Client: How does a nanobody grip a patch of leucines, alanines and prolines with acidic side chains at its edge? That is the site on my target, a LuxR family DNA-binding response regulator from Alphaproteobacteria.

The target sequence is: MALEKLISIIDDDDSLRVALVGLVRSLGYRASGFSSAEEFLAAGGGAGSACVVTDIQMPGLSGIELKQRLVEGGCHAPVIMITARNEADLHERARASGAHCVLKKPFAPDALIDCLERALAS

The starting nanobody is: QLQLVESGGGLVQAGGSLRLSCTASGSVRLQGWFRQGPGKEREFVAYIIVESGATYYADSVKGRFTISRDNAKNTLYLQMNSLKSEDTAVYYCAALRSSRDRRLVWGKGTRVTVSS

This is the structural model for those sequences.
Amino acid sequence: MALEKLISIIDDDDSLRVALVGLVRSLGYRASGFSSAEEFLAAGGGAGSACVVTDIQMPGLSGIELKQRLVEGGCHAPVIMITARNEADLHERARASGAHCVLKKPFAPDALIDCLERALAS
Amino acid sequence: QLQLVESGGGLVQAGGSLRLSCTASGSVRLQGWFRQGPGKEREFVAYIIVESGATYYADSVKGRFTISRDNAKNTLYLQMNSLKSEDTAVYYCAALRSSRDRRLVWGKGTRVTVSS
Repeated sequence: MALEKLISIIDDDDSLRVALVGLVRSLGYRASGFSSAEEFLAAGGGAGSACVVTDIQMPGLSGIELKQRLVEGGCHAPVIMITARNEADLHERARASGAHCVLKKPFAPDALIDCLERALAS
Repeated sequence: QLQLVESGGGLVQAGGSLRLSCTASGSVRLQGWFRQGPGKEREFVAYIIVESGATYYADSVKGRFTISRDNAKNTLYLQMNSLKSEDTAVYYCAALRSSRDRRLVWGKGTRVTVSS
């Protein structure tokens, strides 16, 4: 059968990152976790990623800045962004940046599953 | 086909504890708890990944609730400590089958009422 798609997950929160990697793998995808945007970019960035899931507020590059870097580098993989619950302005900025989905923490597994399936279907 | 049977709900005083159980009739790769309070939308509580044991909790329950699973019994647990009136809800078990189906399967729910 064809190789499973790779989902890259970037979040500086170790426990959430591990849980998201686990969730994505349980769906039958490959998954790689990164603790920062810089770590992800150094590992090859969006090349080979079918979808990128990134927190917005991280030390160093934000998830919005990461998306800009990926687009500038020719990566067109859909980007799903995760934000803290009380950041309405950041949610709107993420939407305006062209994120495929924006998820507010804490989010249920089915919210990510729905986002991911839509992102990978288009 | 997959059935989820919750138990352990009931009436408890604020500050008390309660343990919920959810037994799955077939193989699952993820199980979790959701809840719906009166007049509110259903909200996520916690989940566990069967293969790895990794867990994730909603912020509102961190430190008070513990999700766990007995893999031999195919049973999910939710230990709820330091209960508050805002924890009053119907608690639903949910699961992803081990098949390639990516839709959550839901239990019928068990009611938890926390009195002050």

Consultant: Such a patch offers nonpolar surface to cover, along with charges and backbone groups that need water or a partner. All structures and binding outcomes here are computed rather than measured. Numbering runs sequentially along each chain, not by an antibody scheme.

At the start, the binder's framework residues F34 and F44 lie against the target's F107 to P109 stretch, where a loop enters a helix. The binder's first two variable loops, CDR1 and CDR2, meet the target helix spanning L16 to L27, and CDR3 reaches target D110, I113 and E117.

Client: The first round is L to R at position 104, a CDR3 leucine resting against target D110. Does that raise, lower or preserve predicted binding?

Consultant: It lowers it, and no reliable pose emerges. Arginine could in principle pair with the aspartate, but that apparently doesn't make up for the leucine's fit. The starting design stays.

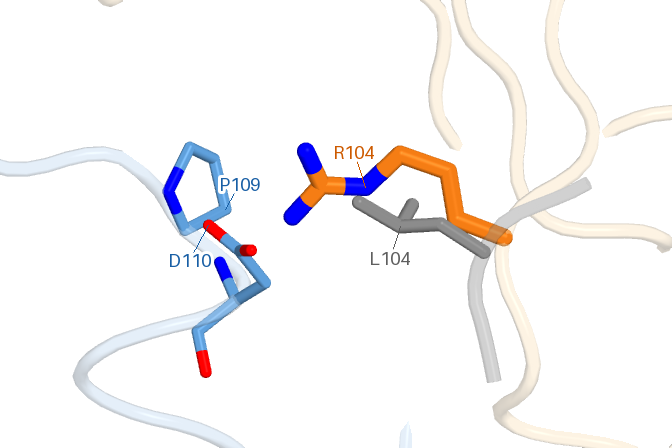
L to R at position 104 near target P109 and D110, with the old side chain gray, the new one orange and target residues blue. Each close-up shows one of several predicted models, with close polar atoms joined by dashes; the text goes by what most predictions agree on, which may be fewer bonds.

Client: Next come Y to L at position 47 and Y to G at position 56, flanking CDR2. Y47 hydrogen-bonds to the backbone of target A19 and touches L23 and P109, while Y56 covers target L16 and A19. What happens to affinity?

Consultant: It is predicted to fall, and the binder's placement becomes uncertain. Losing both rings probably removes useful packing, though neither replacement can be blamed separately.

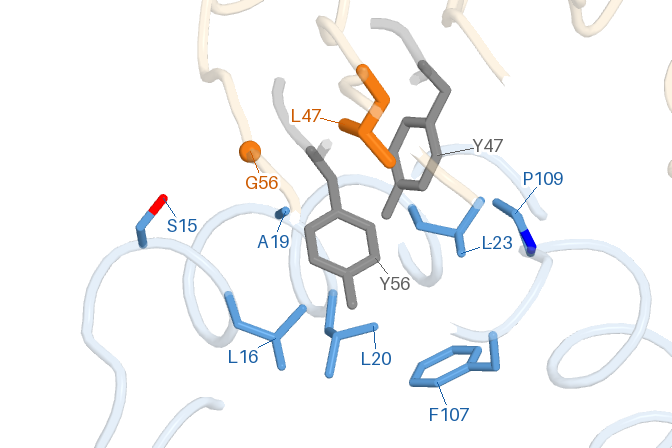
Y to L at position 47 and Y to G at position 56, with target residues including L16, A19, L23 and P109.

Client: Is binding preserved, improved or reduced after E to A at position 51 and S to V at position 52? Neither CDR2 residue has a steady target contact.

Consultant: Improved, in the prediction, making this the best design so far. The new residues lack steady contacts too, but others shift. Binder F44 gains target P106, binder A54 takes up target A19 as Y56 leaves it, and binder Y47 trades target A19 and L23 for A108. A less polar loop may settle differently, but no direct contact explains the gain.

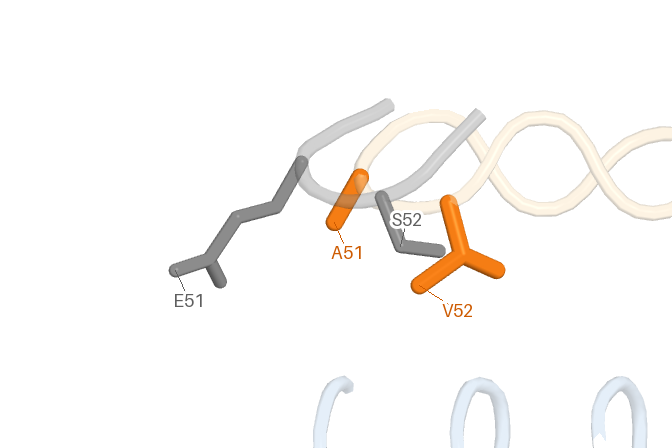
E to A at position 51 and S to V at position 52, with no target residue close enough to draw.

Client: If L to I at position 104, the leucine against target D110, were the only difference from that design, would binding stay the same?

Consultant: No, it is expected to drop sharply, with no dependable pose. Isoleucine is just as greasy but branches nearer the backbone, which suggests that shape matters here.

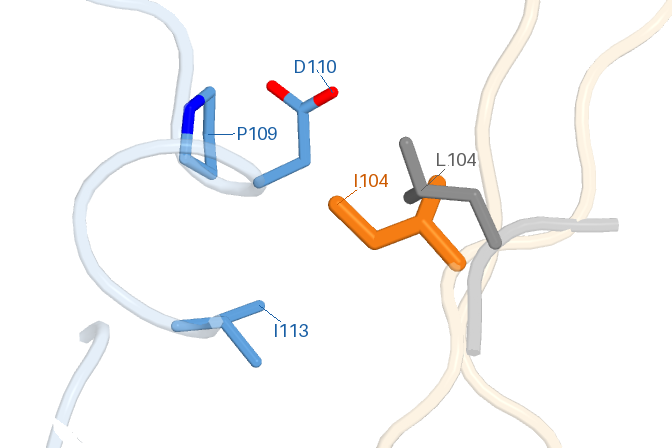
L to I at position 104, beside target P109, D110 and I113.

Client: Binder A54 in CDR2 now lies on target A19. Does A to H at position 54 strengthen, weaken or preserve binding?

Consultant: It greatly weakens predicted binding, and the complex is poorly defined. A ring may simply not fit where a methyl group meets the helix.

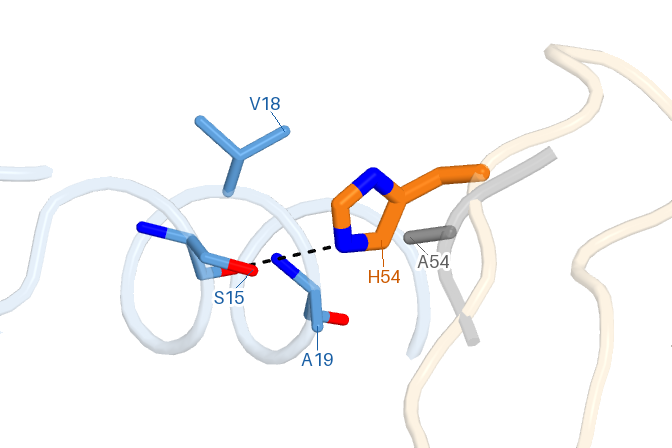
A to H at position 54, beside target S15, V18 and A19.

Client: What does L to Y at position 96 do to affinity? That CDR3 leucine sits against target I113.

Consultant: Computed affinity falls steeply, leaving no trustworthy pose. The space beside that isoleucine probably suits a compact aliphatic group better than a rigid ring with a hydroxyl.

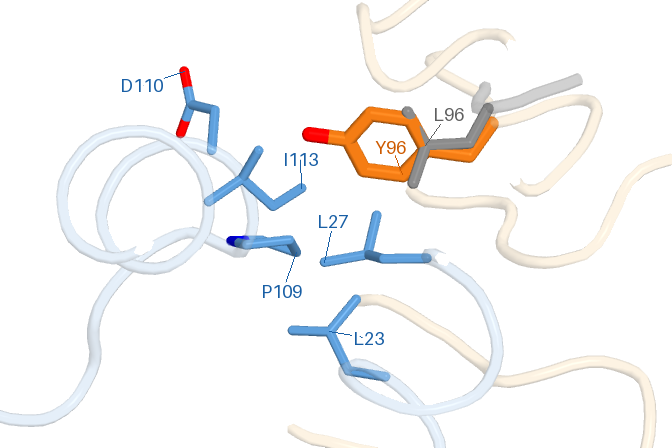
L to Y at position 96, among target L23, L27, P109, D110 and I113.

Client: Binder R29 in CDR1 touches target S26 and hydrogen-bonds to its backbone. Is binding preserved, improved or reduced following R to I at position 29?

Consultant: Improved, as modelled, so I29 joins A51 and V52 in the best design so far. It touches target S26 without the hydrogen bond. Binder A54, A58 and S99 pick up target V18, P106 and L27 respectively, while binder F34, Y47 and D59 let go of target P109, A108 and P106. Isoleucine may offer similar packing without the cost of partly burying a charge.

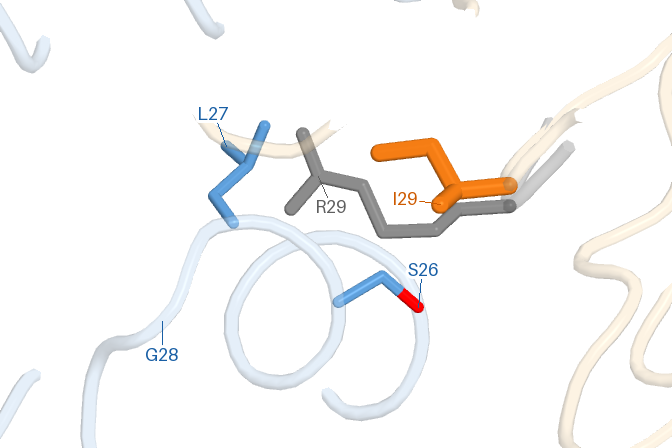
R to I at position 29, beside target S26, L27 and G28.

Client: Would binding stay the same with A to G at position 51 and V to S at position 52? A51 has no steady partner, and V52 only grazes target G22.

Consultant: No, a large decrease is predicted. Neither new residue holds a target contact. Glycine may loosen the loop, or valine's nonpolar bulk may matter more than its faint contact suggests, but this round can't separate the two.

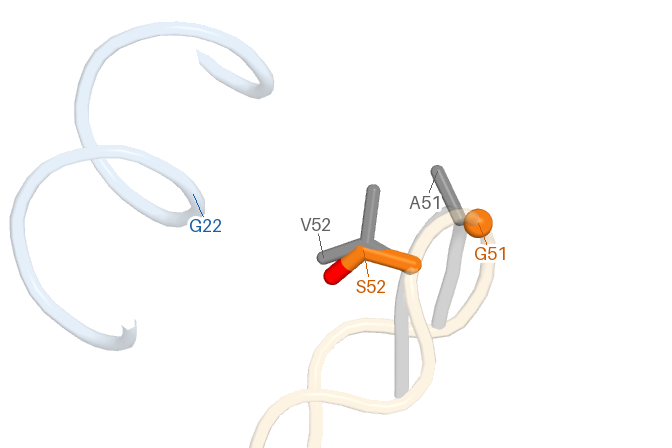
A to G at position 51 and V to S at position 52, near target G22.

Client: Binder L30 in CDR1 leans on target P109. Does L to N at position 30 raise, lower or preserve binding?

Consultant: It lowers predicted binding a great deal, and no clear arrangement remains. Asparagine is close in size, but a proline ring offers its amide no hydrogen bond, so polarity is the likely problem.

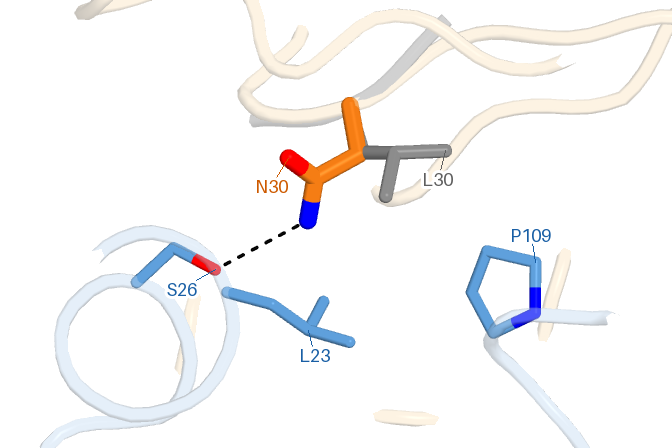
L to N at position 30, near target L23, S26 and P109.

Client: Back at the leucine against target I113, what does L to R at position 96 do to affinity?

Consultant: It cuts the expected affinity severely, and the binder can't be placed with confidence. Together with the tyrosine result, this suggests that larger, more polar groups fit badly here, despite the target's nearby acids.

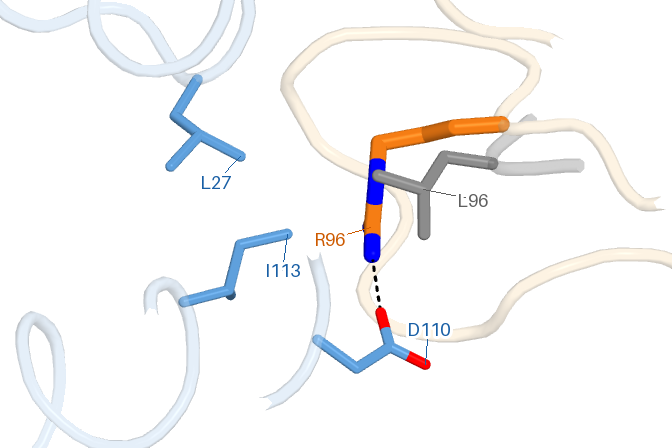
L to R at position 96, near target L27, D110 and I113.

Client: Is binding preserved, improved or reduced by Q to M at position 31, a CDR1 residue with no lasting target contact?

Consultant: Roughly preserved, by the prediction. Methionine finds no steady partner either, which probably explains the indifference. The best design so far keeps Q31.

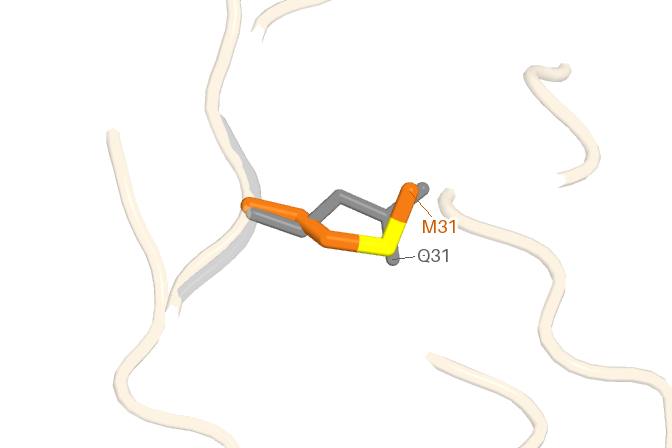
Q to M at position 31, with no target residue near enough to draw.

Client: Binder S99 in CDR3 touches target L27. With S to K at position 99 as the only difference, would binding remain the same?

Consultant: Yes, computed binding is about level, and S99 stays. Lysine touches the same leucine, perhaps leaving its charged tip in water.

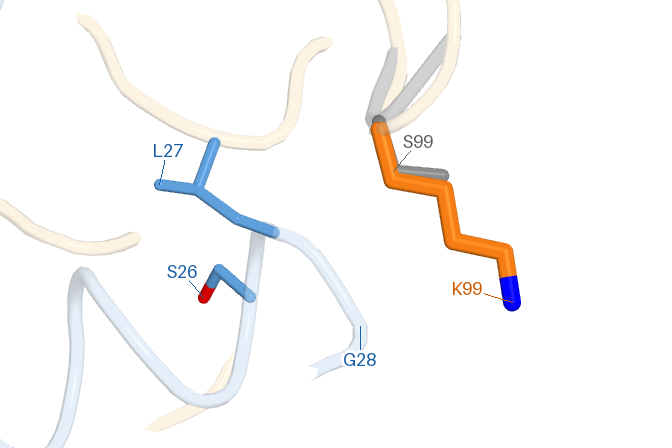
S to K at position 99, beside target S26, L27 and G28.

Client: Does L to W at position 30, replacing the leucine on target P109, raise, lower or preserve binding?

Consultant: It more or less preserves modelled binding, so L30 is retained. Tryptophan still covers the proline. Binder L96 gains target P109, binder Y47 moves from that proline to target A19, and binder F44 loses target F107 and A108. Set against asparagine, this suggests that nonpolar character matters more than size here.

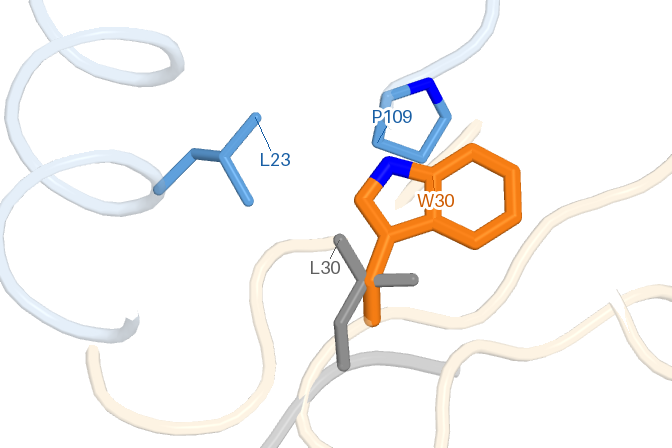
L to W at position 30, beside target L23 and P109.

Client: Binder R102 in CDR3 lies against target L27, Y29 and I113, hydrogen-bonds to Y29 and the L27 backbone, and forms a salt bridge with E117. What does R to T at position 102 do to affinity?

Consultant: It reduces predicted affinity. Threonine touches target I113 and E117 and hydrogen-bonds to the latter, but the salt bridge and the links to L27 and Y29 are gone. It seems too short to span both helices as arginine does.

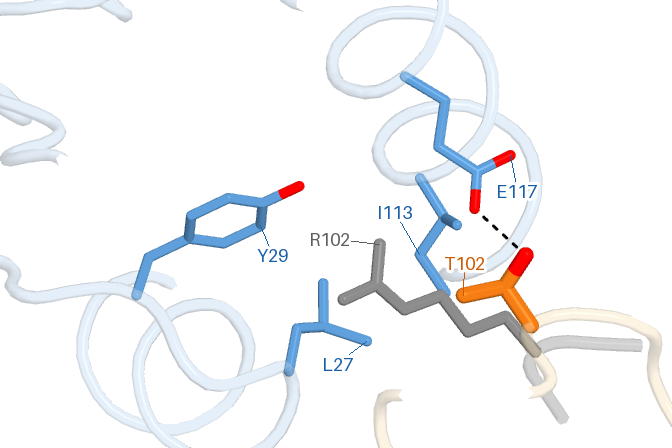
R to T at position 102, among target L27, Y29, I113 and E117.

Client: Binder I49 in CDR2 covers target G22 and L23. Is binding preserved, improved or reduced following I to N at position 49?

Consultant: Heavily reduced, in the prediction, with no settled pose. Glycine leaves a shallow hollow beside the target's leucine, where an amide would probably shed water for little return.

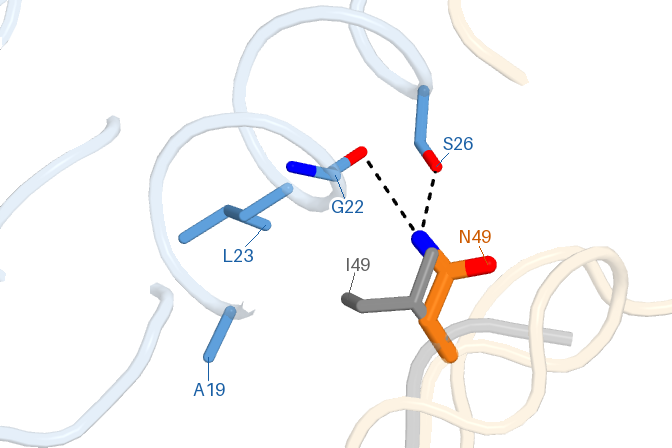
I to N at position 49, facing target A19, G22, L23 and S26.

Client: Binder Y47 currently rests on target P109. Would binding be unchanged with only Y to T at position 47?

Consultant: No, it is expected to fall a long way, and the pose becomes unreliable. Aromatic rings stack well on proline, and threonine probably can't fill that space.

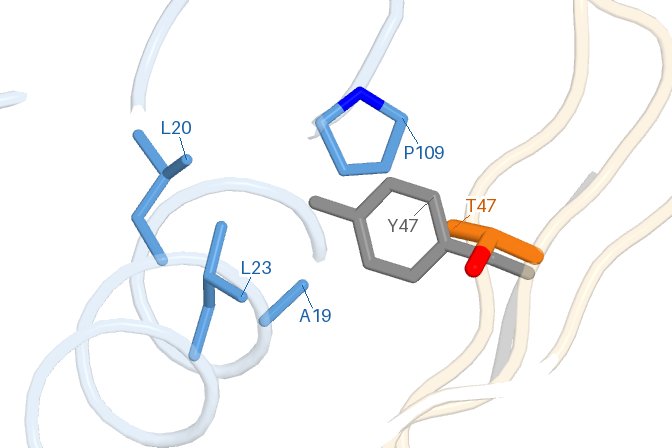
Y to T at position 47, near target A19, L20, L23 and P109.

Client: This round pairs T to N at position 55 with L to W at position 104. T55 in CDR2 just brushes target S15 and A19, and L104 meets target D110. Is binding raised, lowered or preserved?

Consultant: Predicted binding is much lower, without a credible complex to inspect. Tryptophan's bulk would fit the earlier hint that shape matters at 104, but the asparagine could contribute too.

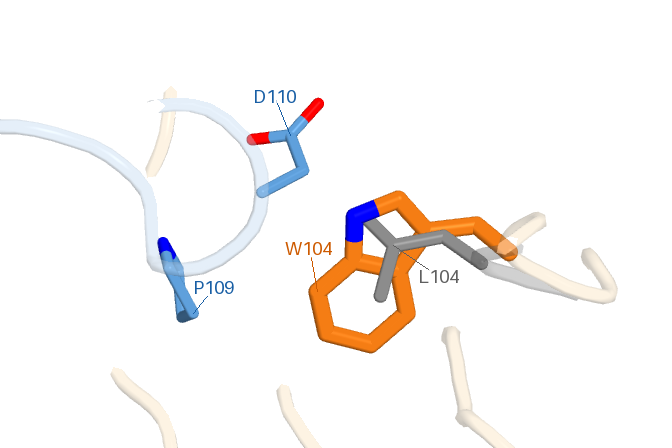
L to W at position 104, beside target P109 and D110.

Client: What do I to T at position 49 and L to N at position 104 do to affinity? The isoleucine contacts target G22 and L23, and the leucine target D110.

Consultant: They reduce the computed affinity. Binder T49 keeps target G22 but loses L23, and binder N104 hydrogen-bonds to target D110. Binder L30 gains target L23, while binder I29, F44 and L96 lose target S26, P106 and I113 respectively. The new hydrogen bond apparently doesn't repay the lost packing, though either replacement could be responsible.

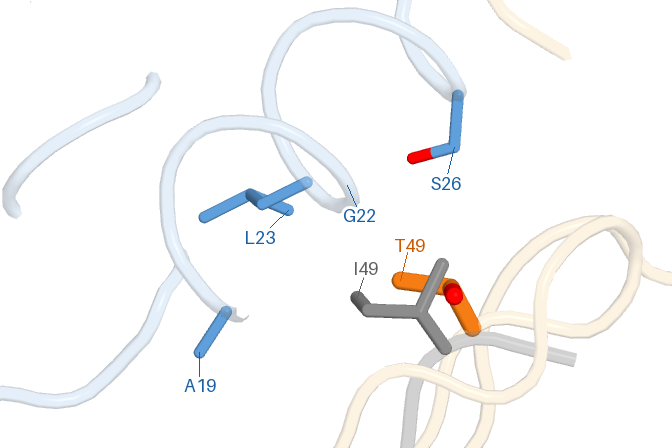
I to T at position 49, facing target A19, G22, L23 and S26.

Client: Binder Y56 now touches target L16 and P106. Is binding preserved, improved or reduced following Y to M at position 56?

Consultant: Greatly improved, as predicted, and the replacement is kept. Methionine holds target P106 and exchanges L16 for F107. Binder Y47 gains a hydrogen bond to the target's F107 backbone and contact with A108, and binder F34 regains target P109. Binder I49, A54 and A58 release target G22, V18 and P106 respectively. A flexible nonpolar chain may let this face sit closer to the target's loop.

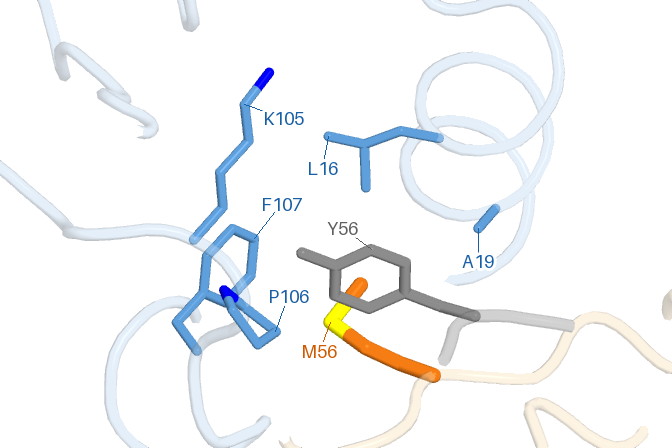
Y to M at position 56, among target L16, A19, K105, P106 and F107.

Client: Which design is best overall?

Consultant: The one combining R to I at position 29, E to A at position 51, S to V at position 52 and Y to M at position 56. It is predicted to bind far better than the start, with a confidently modelled interface.

Its sequence is: QLQLVESGGGLVQAGGSLRLSCTASGSVILQGWFRQGPGKEREFVAYIIVAVGATMYADSVKGRFTISRDNAKNTLYLQMNSLKSEDTAVYYCAALRSSRDRRLVWGKGTRVTVSS

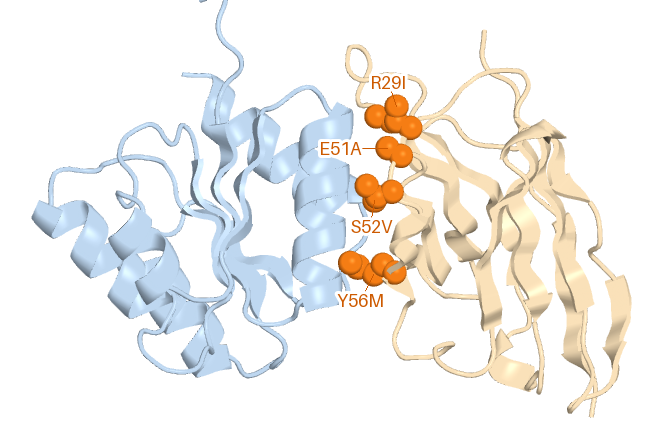
The whole final complex, with the target pale blue, the binder pale orange and side chains that differ from the start as orange spheres.

Client: So what does this target want from a binder?

Consultant: The predictions favor close nonpolar cover of target P106 to P109, from a flexible methionine at binder position 56, tyrosine at 47 and a hydrophobe at 30, where leucine and tryptophan both serve. Binder F34 and F44 share that surface, though neither is varied here.

Along the target helix from A19 to L27, they favor isoleucine at binder positions 29 and 49, a small residue at 54, and alanine and valine as a pair at 51 and 52. In CDR3 they favor leucines at 96 and 104, plus a long arginine at 102 that reaches target L27, Y29 and E117. Binder positions 31 and 99 each tolerate the replacement tried.

They argue against polar groups at binder positions 30 and 49, extra bulk at 54 and 96, and shorter side chains at 47 and 102. Nor do they favor giving up a well-fitting leucine just to offer a nearby acid a partner.